Designing a nanobody against a cold-shock domain surface

The site on this CSD domain-containing protein posed a mixed chemical problem: exposed aromatic rings lay among lysines and aspartates. A binder had to cover the rings while leaving the charged groups with either polar partners or access to water. All structures and binding changes described here were computed predictions, not experimental observations.

Target sequence: MSQRVRGTVKWFNGDKGYGFITQENGPDLFVHYSEIRGSGFRTLNEGDKVEFEITEGKKGKQASGVVVIQ

Starting nanobody: QLQLQESGPGLVKPSETLSLTCTVSGGSSSSTYLDDGWIRQPPGKGLEWIGDIIAGEYTKYNPSLENRVTISVDTSKNQFSLKLSSVTAADTAVYYCARQGYDLRTGKLEDVRGQGTLVTVSS

In silico complex, binder last:
């Protein structure tokens, strides 16, 4: 059962389509734009508060199902 | 110190596939997320971006080339590769591999480019 965790967007490069999320307890997590949920926009901004699952990617753990929290 | 070296045939016949390998040596063995890519410079022209493979998984290609380009990674050999199919004389260029690495421990980005290799497409 996947657990949702929270973090803060450290940076996101919209042209390349990826960035990193800072967690409270753990390493920075890679996020690809394809994992961003929401209408219309598949981008994130530095400082956004987000909720996500941690999943295994080819190079290690990454953020999946990323939602910006209101 | 991180170093990148291009290798592959310097001469390719029209309609065939250009195949290059970038060998990476040095650098950190830590969990570094990688944006590996290829660029080229035709004679007398500016740099043209070909494409990237991000985190060994997500590819993004120049739209003008995307139907002919494949970029792949071999992590066991610390290499990544370019295949460009159906080449013509217009594909003659100096080809460079490049890496932008994100170090999870320091939060720093490191950009490195190879010295380049000339590939000539000769009819």
């Amino acid at each position: 059962m996947s657990q949702r965790v929270r973090g803060t967007v450290k940076w996101f490069n919209g042209d390349k389509g990826y960035g990193f999320i800072t967690q409270e307890n753990g390493p920075d997590l890679f996020v690809h734009y394809s994992e961003i949920r929401g209408s219309g926009f598949r981008t994130l901004n530095e400082g956004d508060k987000v909720e996500f699952e941690i999943t295994e990617g080819k190079k290690g753990k990454q953020a999946s199902g990323v939602v910006v929290i209101q | 110190q991180l170093q990148l070296q291009e290798s592959g045939p310097g001469l390719v016949k029209p309609s065939e596939t250009l195949s290059l390998t970038c060998t990476v040596s040095g650098g950190s063995s830590s969990s570094t997320y990688l944006d590996d890519g290829w660029i080229r410079q035709p004679p007398g022209k500016g740099l043209e971006w070909i494409g990237d493979i991000i985190a060994g998984e997500y590819t993004k290609y120049n739209p003008s080339l995307e139907n002919r380009v494949t970029i792949s990674v071999d992590t066991s050999k610390n290499q990544f590769s370019l295949k460009l199919s159906s080449v013509t004389a217009a594909d003659t260029a100096v080809y460079y591999c490049a890496r932008q690495g994100y170090d999870l421990r320091t939060g720093k980005l490191e950009d490195v480019r190879g010295q380049g290799t000339l590939v000539t497409v000769s009819s």

Numbering runs sequentially along each chain, without an antibody scheme, and every change was made on the binder. At the start, binder Y33 in CDR1, I54, A55 and Y58 in CDR2, and Y102 in CDR3 covered target W11, Y18, F20, F30 and H32, while binder D35 formed a salt bridge with target K16. Each trial was built on and compared with the baseline, meaning the best design up to that point.

Trial 1 combined Y33W, D35S, G56Q and Y102F, and predicted binding was weaker. Both new rings kept their aromatic partners, but binder F102 lacked the hydroxyl that had hydrogen bonded to target K10 and D28. Binder S35 reduced the salt bridge with target K16 to a hydrogen bond and lost the bond to target Y18. These polar losses probably outweighed the new contact between binder Q56 and target K59.

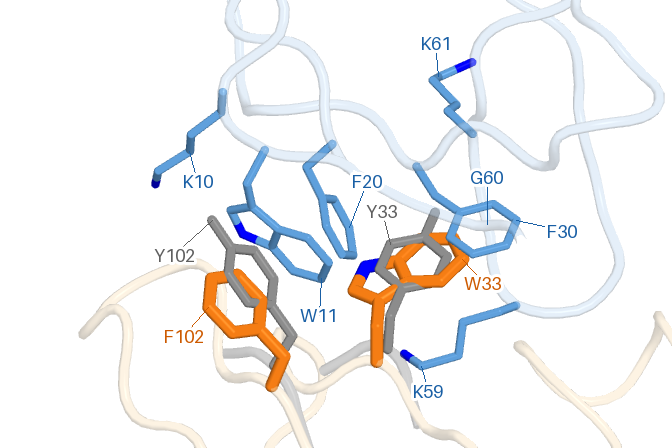
Y33W and Y102F near target K10, W11, F20 and F30, with old side chains gray, new ones orange and target residues blue. Dashes in these pictures mark polar contacts in a single prediction; the description keeps to bonds found in a majority of the models.

Trial 2 made L34D in CDR1, and the predicted effect was positive. Neither side chain held a lasting contact with the target. Elsewhere, binder T75 came against target K59, and binder R99 ended up near that same positive charge. An acid may have eased the local electrostatics, though the contacts did not establish that. L34D was carried forward.

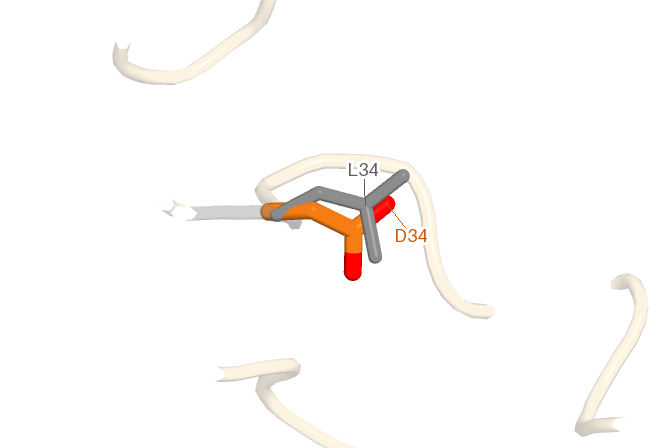
L34D, with no target residue close enough to draw.

Trial 3, with Y33A, A55S, E57D and Y58M, scored far below the baseline. The variant could not be placed reliably on the target, so its contacts were unknown. Binder Y33 had covered target F20 and F30, and binder Y58 had covered target F30 and H32, so removing both rings plausibly stripped away much of the interface.

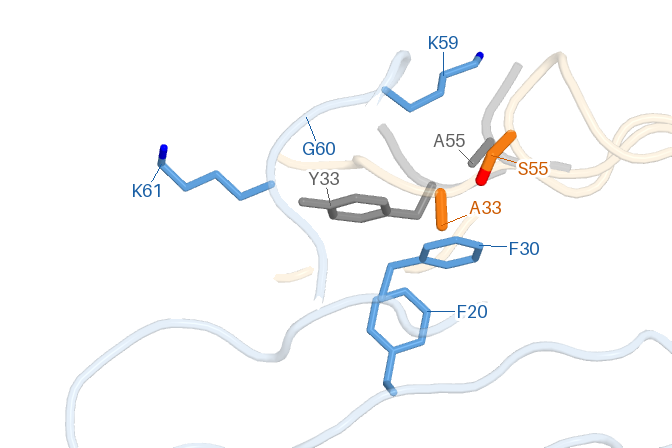
Y33A and A55S beside target F20, F30 and K59.

In trial 4, G107S in CDR3 left predicted binding about the same. The glycine had only grazed target K10, whereas the serine hydrogen bonded to it. An exposed hydrogen bond competes with water, which may explain the lack of benefit. The baseline kept its glycine.

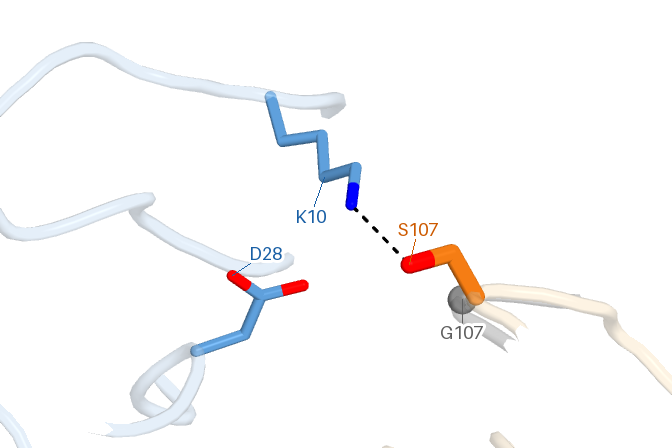
G107S beside target K10 and D28.

Trial 5 tried D103N, also in CDR3, and the predicted effect was roughly neutral. Neither residue engaged the target consistently, and the contact between binder T75 and target K59 disappeared at no evident cost. The change was not kept.

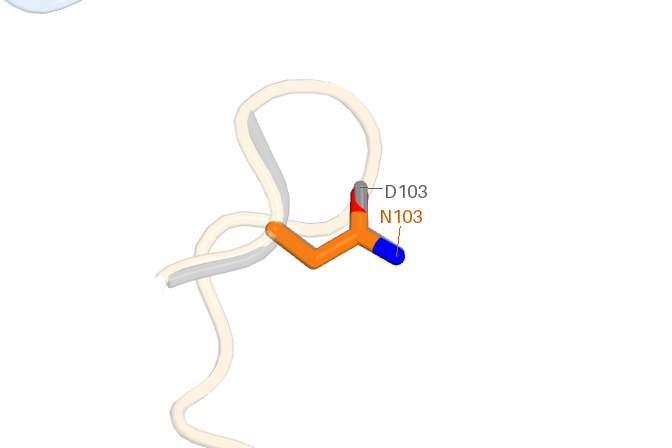
D103N, with no target residue within drawing range.

Trial 6 brought together Y33T, I54Y, K60H and Y102M, for a large predicted loss. No dependable binding arrangement emerged. The two original tyrosines had together covered target W11, F20 and F30, so their removal was a likely cause, although a bulkier residue at binder position 54, against target Y18 and F30, could also have mattered.

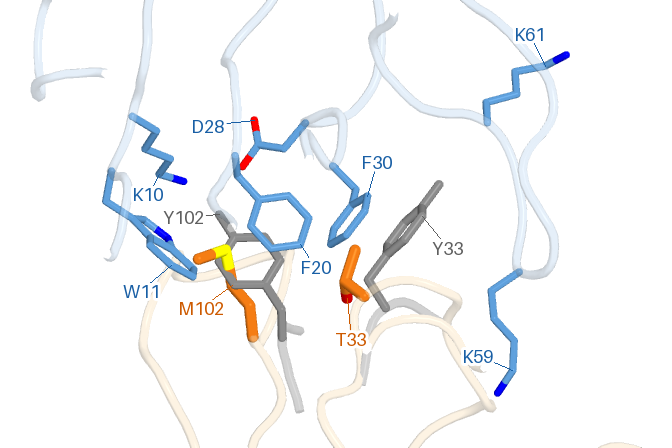
Y102M and Y33T, laid onto the earlier design's pose, near target W11, F20, D28 and F30.

Trial 7 introduced K60L, Q100E, L104T and G107S, and predicted binding was stronger. In CDR3, where L104 had rested on target D28, binder T104 touched both target F20 and D28 and formed a hydrogen bond between its backbone and that of D28. Binder S107 bonded to both target K10 and D28, although binder Y102 gave up its bond to K10 and binder E100 only brushed target Y18, to which the glutamine had bonded.

In CDR2, L60 traded a bond to the backbone of target D15 for packing against target K16, and binder D52 gained a salt bridge to that lysine. Removing a positive charge there and seating CDR3 more closely may both have helped, but no single change could be credited. All four entered the baseline.

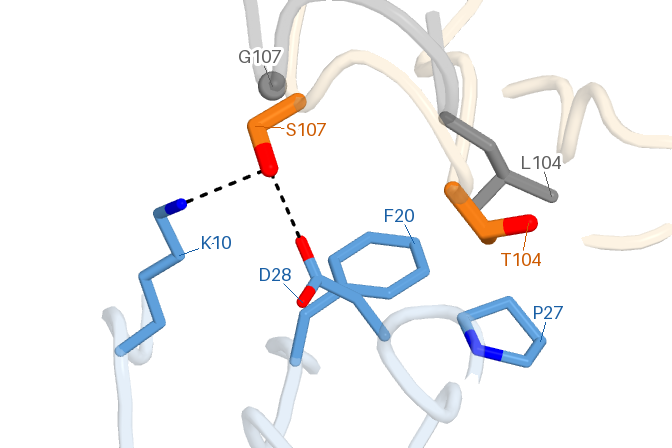
L104T and G107S with target K10, F20, P27 and D28.

With I54H, A55D, T104D and R105F, trial 8 had a strongly negative predicted effect and gave no trustworthy complex. Binder I54 and A55 had supplied nonpolar contact with target F30, and binder T104 had sat against target D28. Polar groups on the ring and an acid beside an acid were both plausible liabilities.

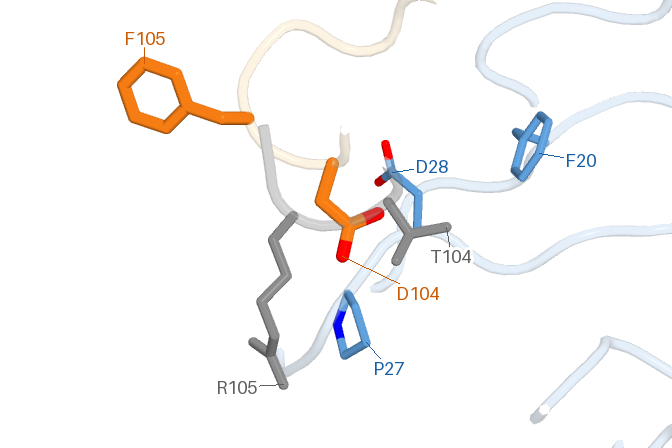
T104D and R105F near target F20, P27 and D28.

Trial 9 made T32D, Y33F, A55L and S107D, and it scored far below the baseline. Binder F33 still lay on the target's rings but lost the tyrosine's hydrogen bonds to the backbone of target G60 and K61. Binder L55 reached target K59, and binder D107 formed a salt bridge with target K10. However, binder Y102, T104 and position 107 all lost their bonds to target D28, and new bonds to target K10 and W11 apparently did not compensate.

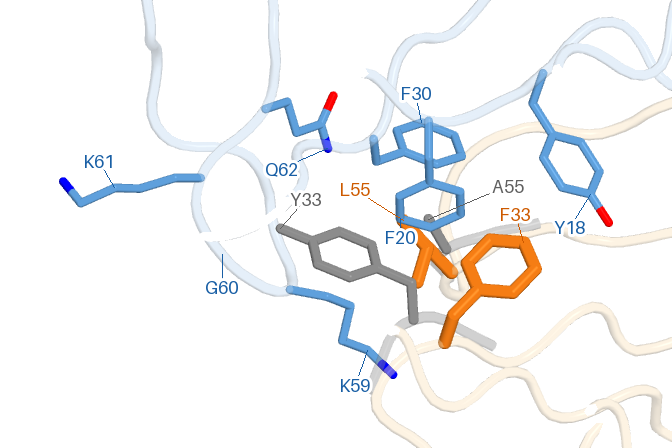
Y33F and A55L among target Y18, F20, F30 and K59.

Trial 10 isolated S107D, which gave a predicted loss. Serine had bonded to both target K10 and D28, whereas aspartate paired with the lysine but put like charges together at D28. Binder Y102 and T104 again lost their hydrogen bonds to that target residue. The salt bridge seemed to cost more in neighboring contacts than it returned.

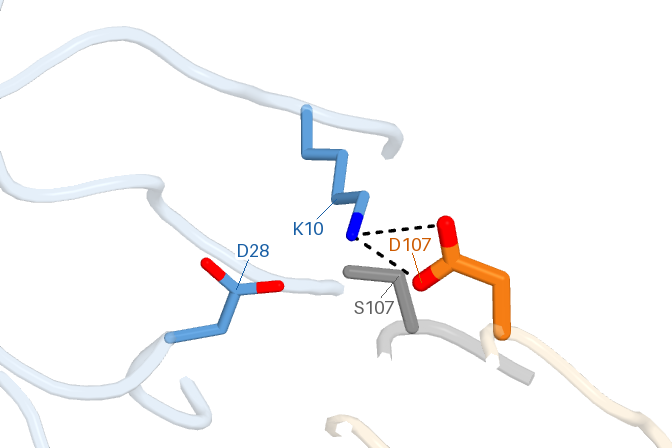
S107D with target K10 and D28.

Predicted binding was also weaker in trial 11, with T104Y alone. The tyrosine lay against target P27 and D28, but the contact with target F20 and the backbone bond to D28 were gone. The large ring probably kept the loop from approaching as closely as threonine had allowed.

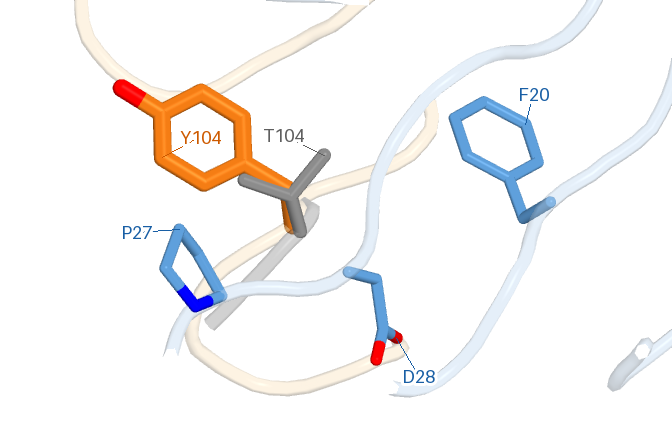
T104Y beside target F20, P27 and D28.

Trial 12 repeated D103N on the newer baseline and scored about level with it. Again neither the acid nor the amide had a stable target partner, suggesting that this charge mattered little. The aspartate stayed.

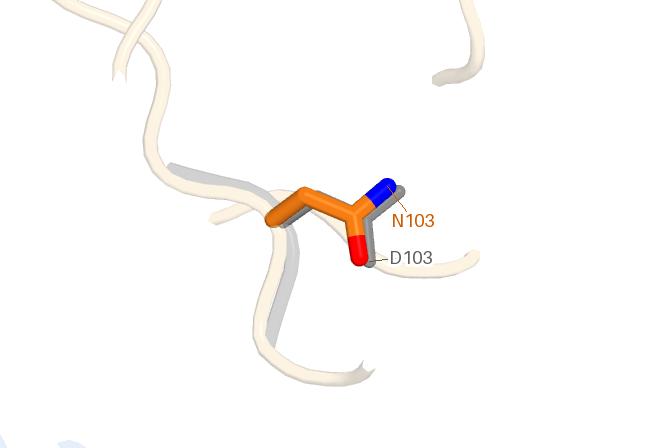
D103N, shown without target residues because none lay close enough.

Trial 13 combined Y33W, A55R, G56M and L60D, and predicted binding was much weaker. Binder W33 stayed on target F20 and F30 but lost the backbone bonds to target G60 and K61, while binder D60 largely let go of target K16. Binder R55 left target F30 for hydrogen bonds to target K59, G60 and Q62. Binder M56 met target K59 and binder E100 paired with target K16, yet these additions appeared to be poor substitutes for the original fit.

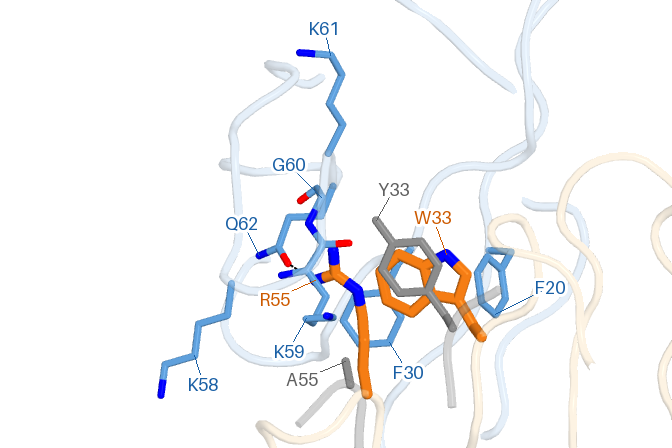
Y33W and A55R near target F20, F30, K59 and Q62.

Y58L, Y102N, R105K and S107D made up trial 14, a large predicted loss. The binding geometry was too uncertain to read. S107D had already been unfavorable alone, and removing the tyrosines that covered target F30 and H32 on one side and W11 and F20 on the other probably added to the damage.

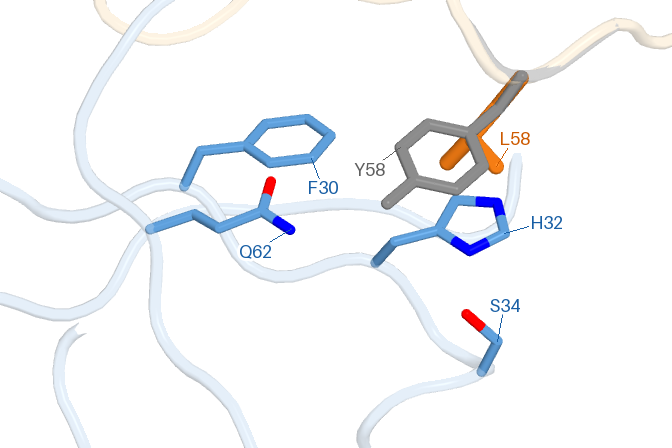
Y58L, laid onto the earlier design's pose, beside target F30, H32 and Q62.

Trial 15 tried Y58Q, Y102K, T104K and R105M, and it fell far below the baseline, again without a credible complex. The same two tyrosines were gone, along with the hydroxyls that had bonded to target Q62 and D28. Flexible polar chains were unlikely to replace that ring packing, and the added lysines may have been repelled by the target's own.

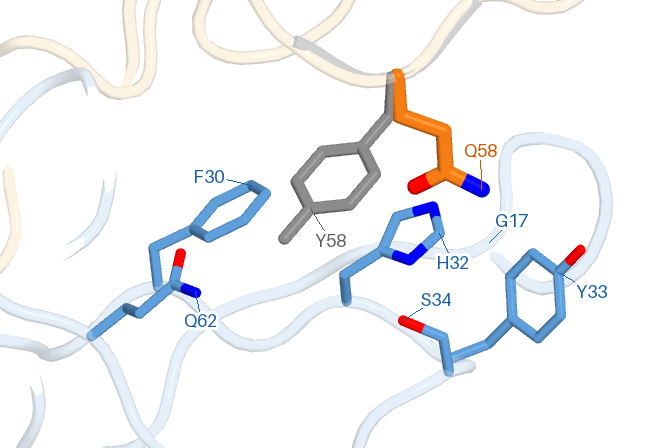
Y58Q, superimposed on the earlier design's pose, near target F30, H32 and Q62.

In trial 16, Y58H, L60S, Y102F and S107T had a strongly negative predicted effect. Binder H58 and F102 preserved ring packing but lost the hydrogen bonds to target Q62 and D28, respectively. Binder S60 and T107 made no lasting contact, and binder T104 stopped packing against target F20 and D28. Despite new polar contacts elsewhere, keeping the rings aromatic did not appear sufficient.

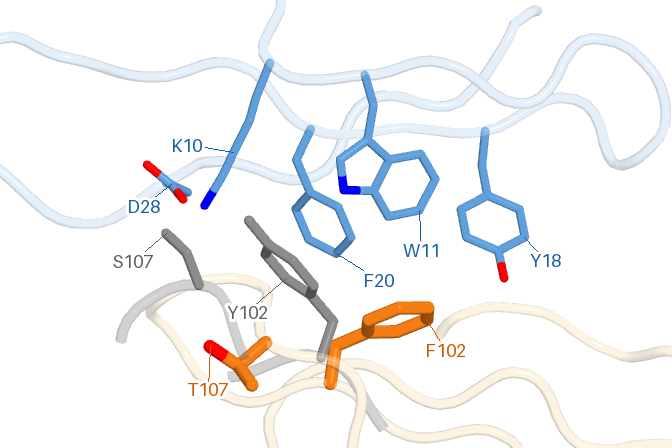
Y102F and S107T with target K10, W11, F20 and D28.

Trial 17 made D34G, D52R, E57K and E100T, and predicted binding was far weaker. In the baseline, binder D34 had by now formed a salt bridge with target K59, binder D52 paired with target K16, and binder E57 lay along target K58. All of those contacts were lost, as were those of binder Y58 with target Q62 and binder L60 with target K16. Removing four acids and adding two bases likely made a poor match for this lysine-rich surface.

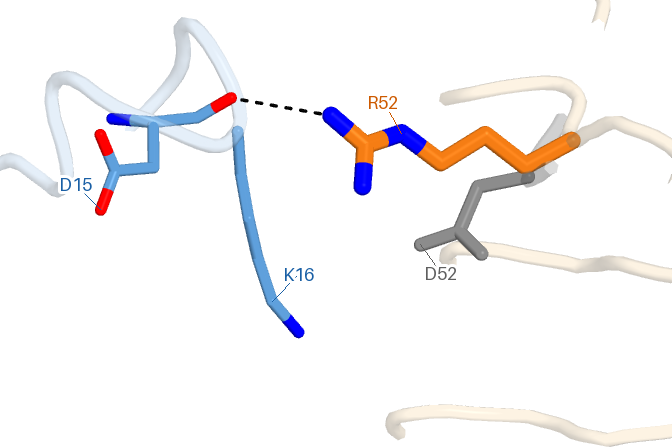
D52R beside target D15 and K16.

Trial 18 changed CDR3 with G101S, D103N, R105I and E110T, giving a predicted gain. Binder position 105 only skimmed target P27 before and after, and the other three had no persistent target partner, so the contacts did not explain the result. An effect on loop shape was possible but unproven. All four changes were kept.

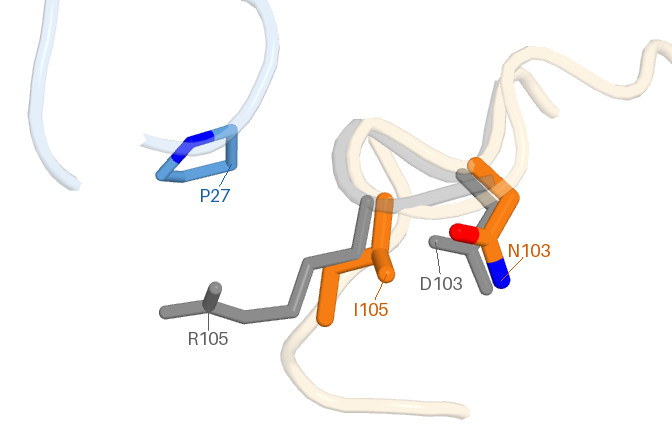
R105I and D103N with target P27.

The trial 18 design was the best overall, with a confidently modelled interface and predicted binding far stronger than at the start. It carried L34D, K60L, Q100E, G101S, D103N, L104T, R105I, G107S and E110T.

Final nanobody: QLQLQESGPGLVKPSETLSLTCTVSGGSSSSTYDDDGWIRQPPGKGLEWIGDIIAGEYTLYNPSLENRVTISVDTSKNQFSLKLSSVTAADTAVYYCARESYNTITSKLTDVRGQGTLVTVSS

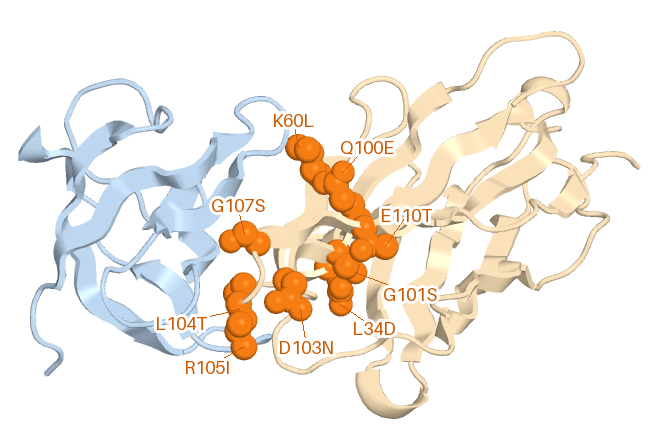
The final complex, with the target pale blue, the binder pale orange and side chains that differ from the start as orange spheres.

Against this target, the predictions favored tyrosines at binder positions 33, 58 and 102, which covered the aromatic patch while hydrogen bonding to the target's K61 backbone, Q62 and D28. Nonpolar binder I54 and A55 completed the cover over target F30. Every variant replacing any of these five scored lower, though always alongside other changes. Around that core, the favored binder had acids at 34, 35, 52 and 57 near the target's lysines, and leucine at 60 against target K16.

The clearest evidence from single changes concerned target D28, where the predictions preferred the small, neutral binder residues T104 and S107 over a bulky ring at 104 or an acid at 107. More broadly, they argued against removing the tyrosines, putting charges on the aromatic patch, and facing the target's lysines with positive side chains.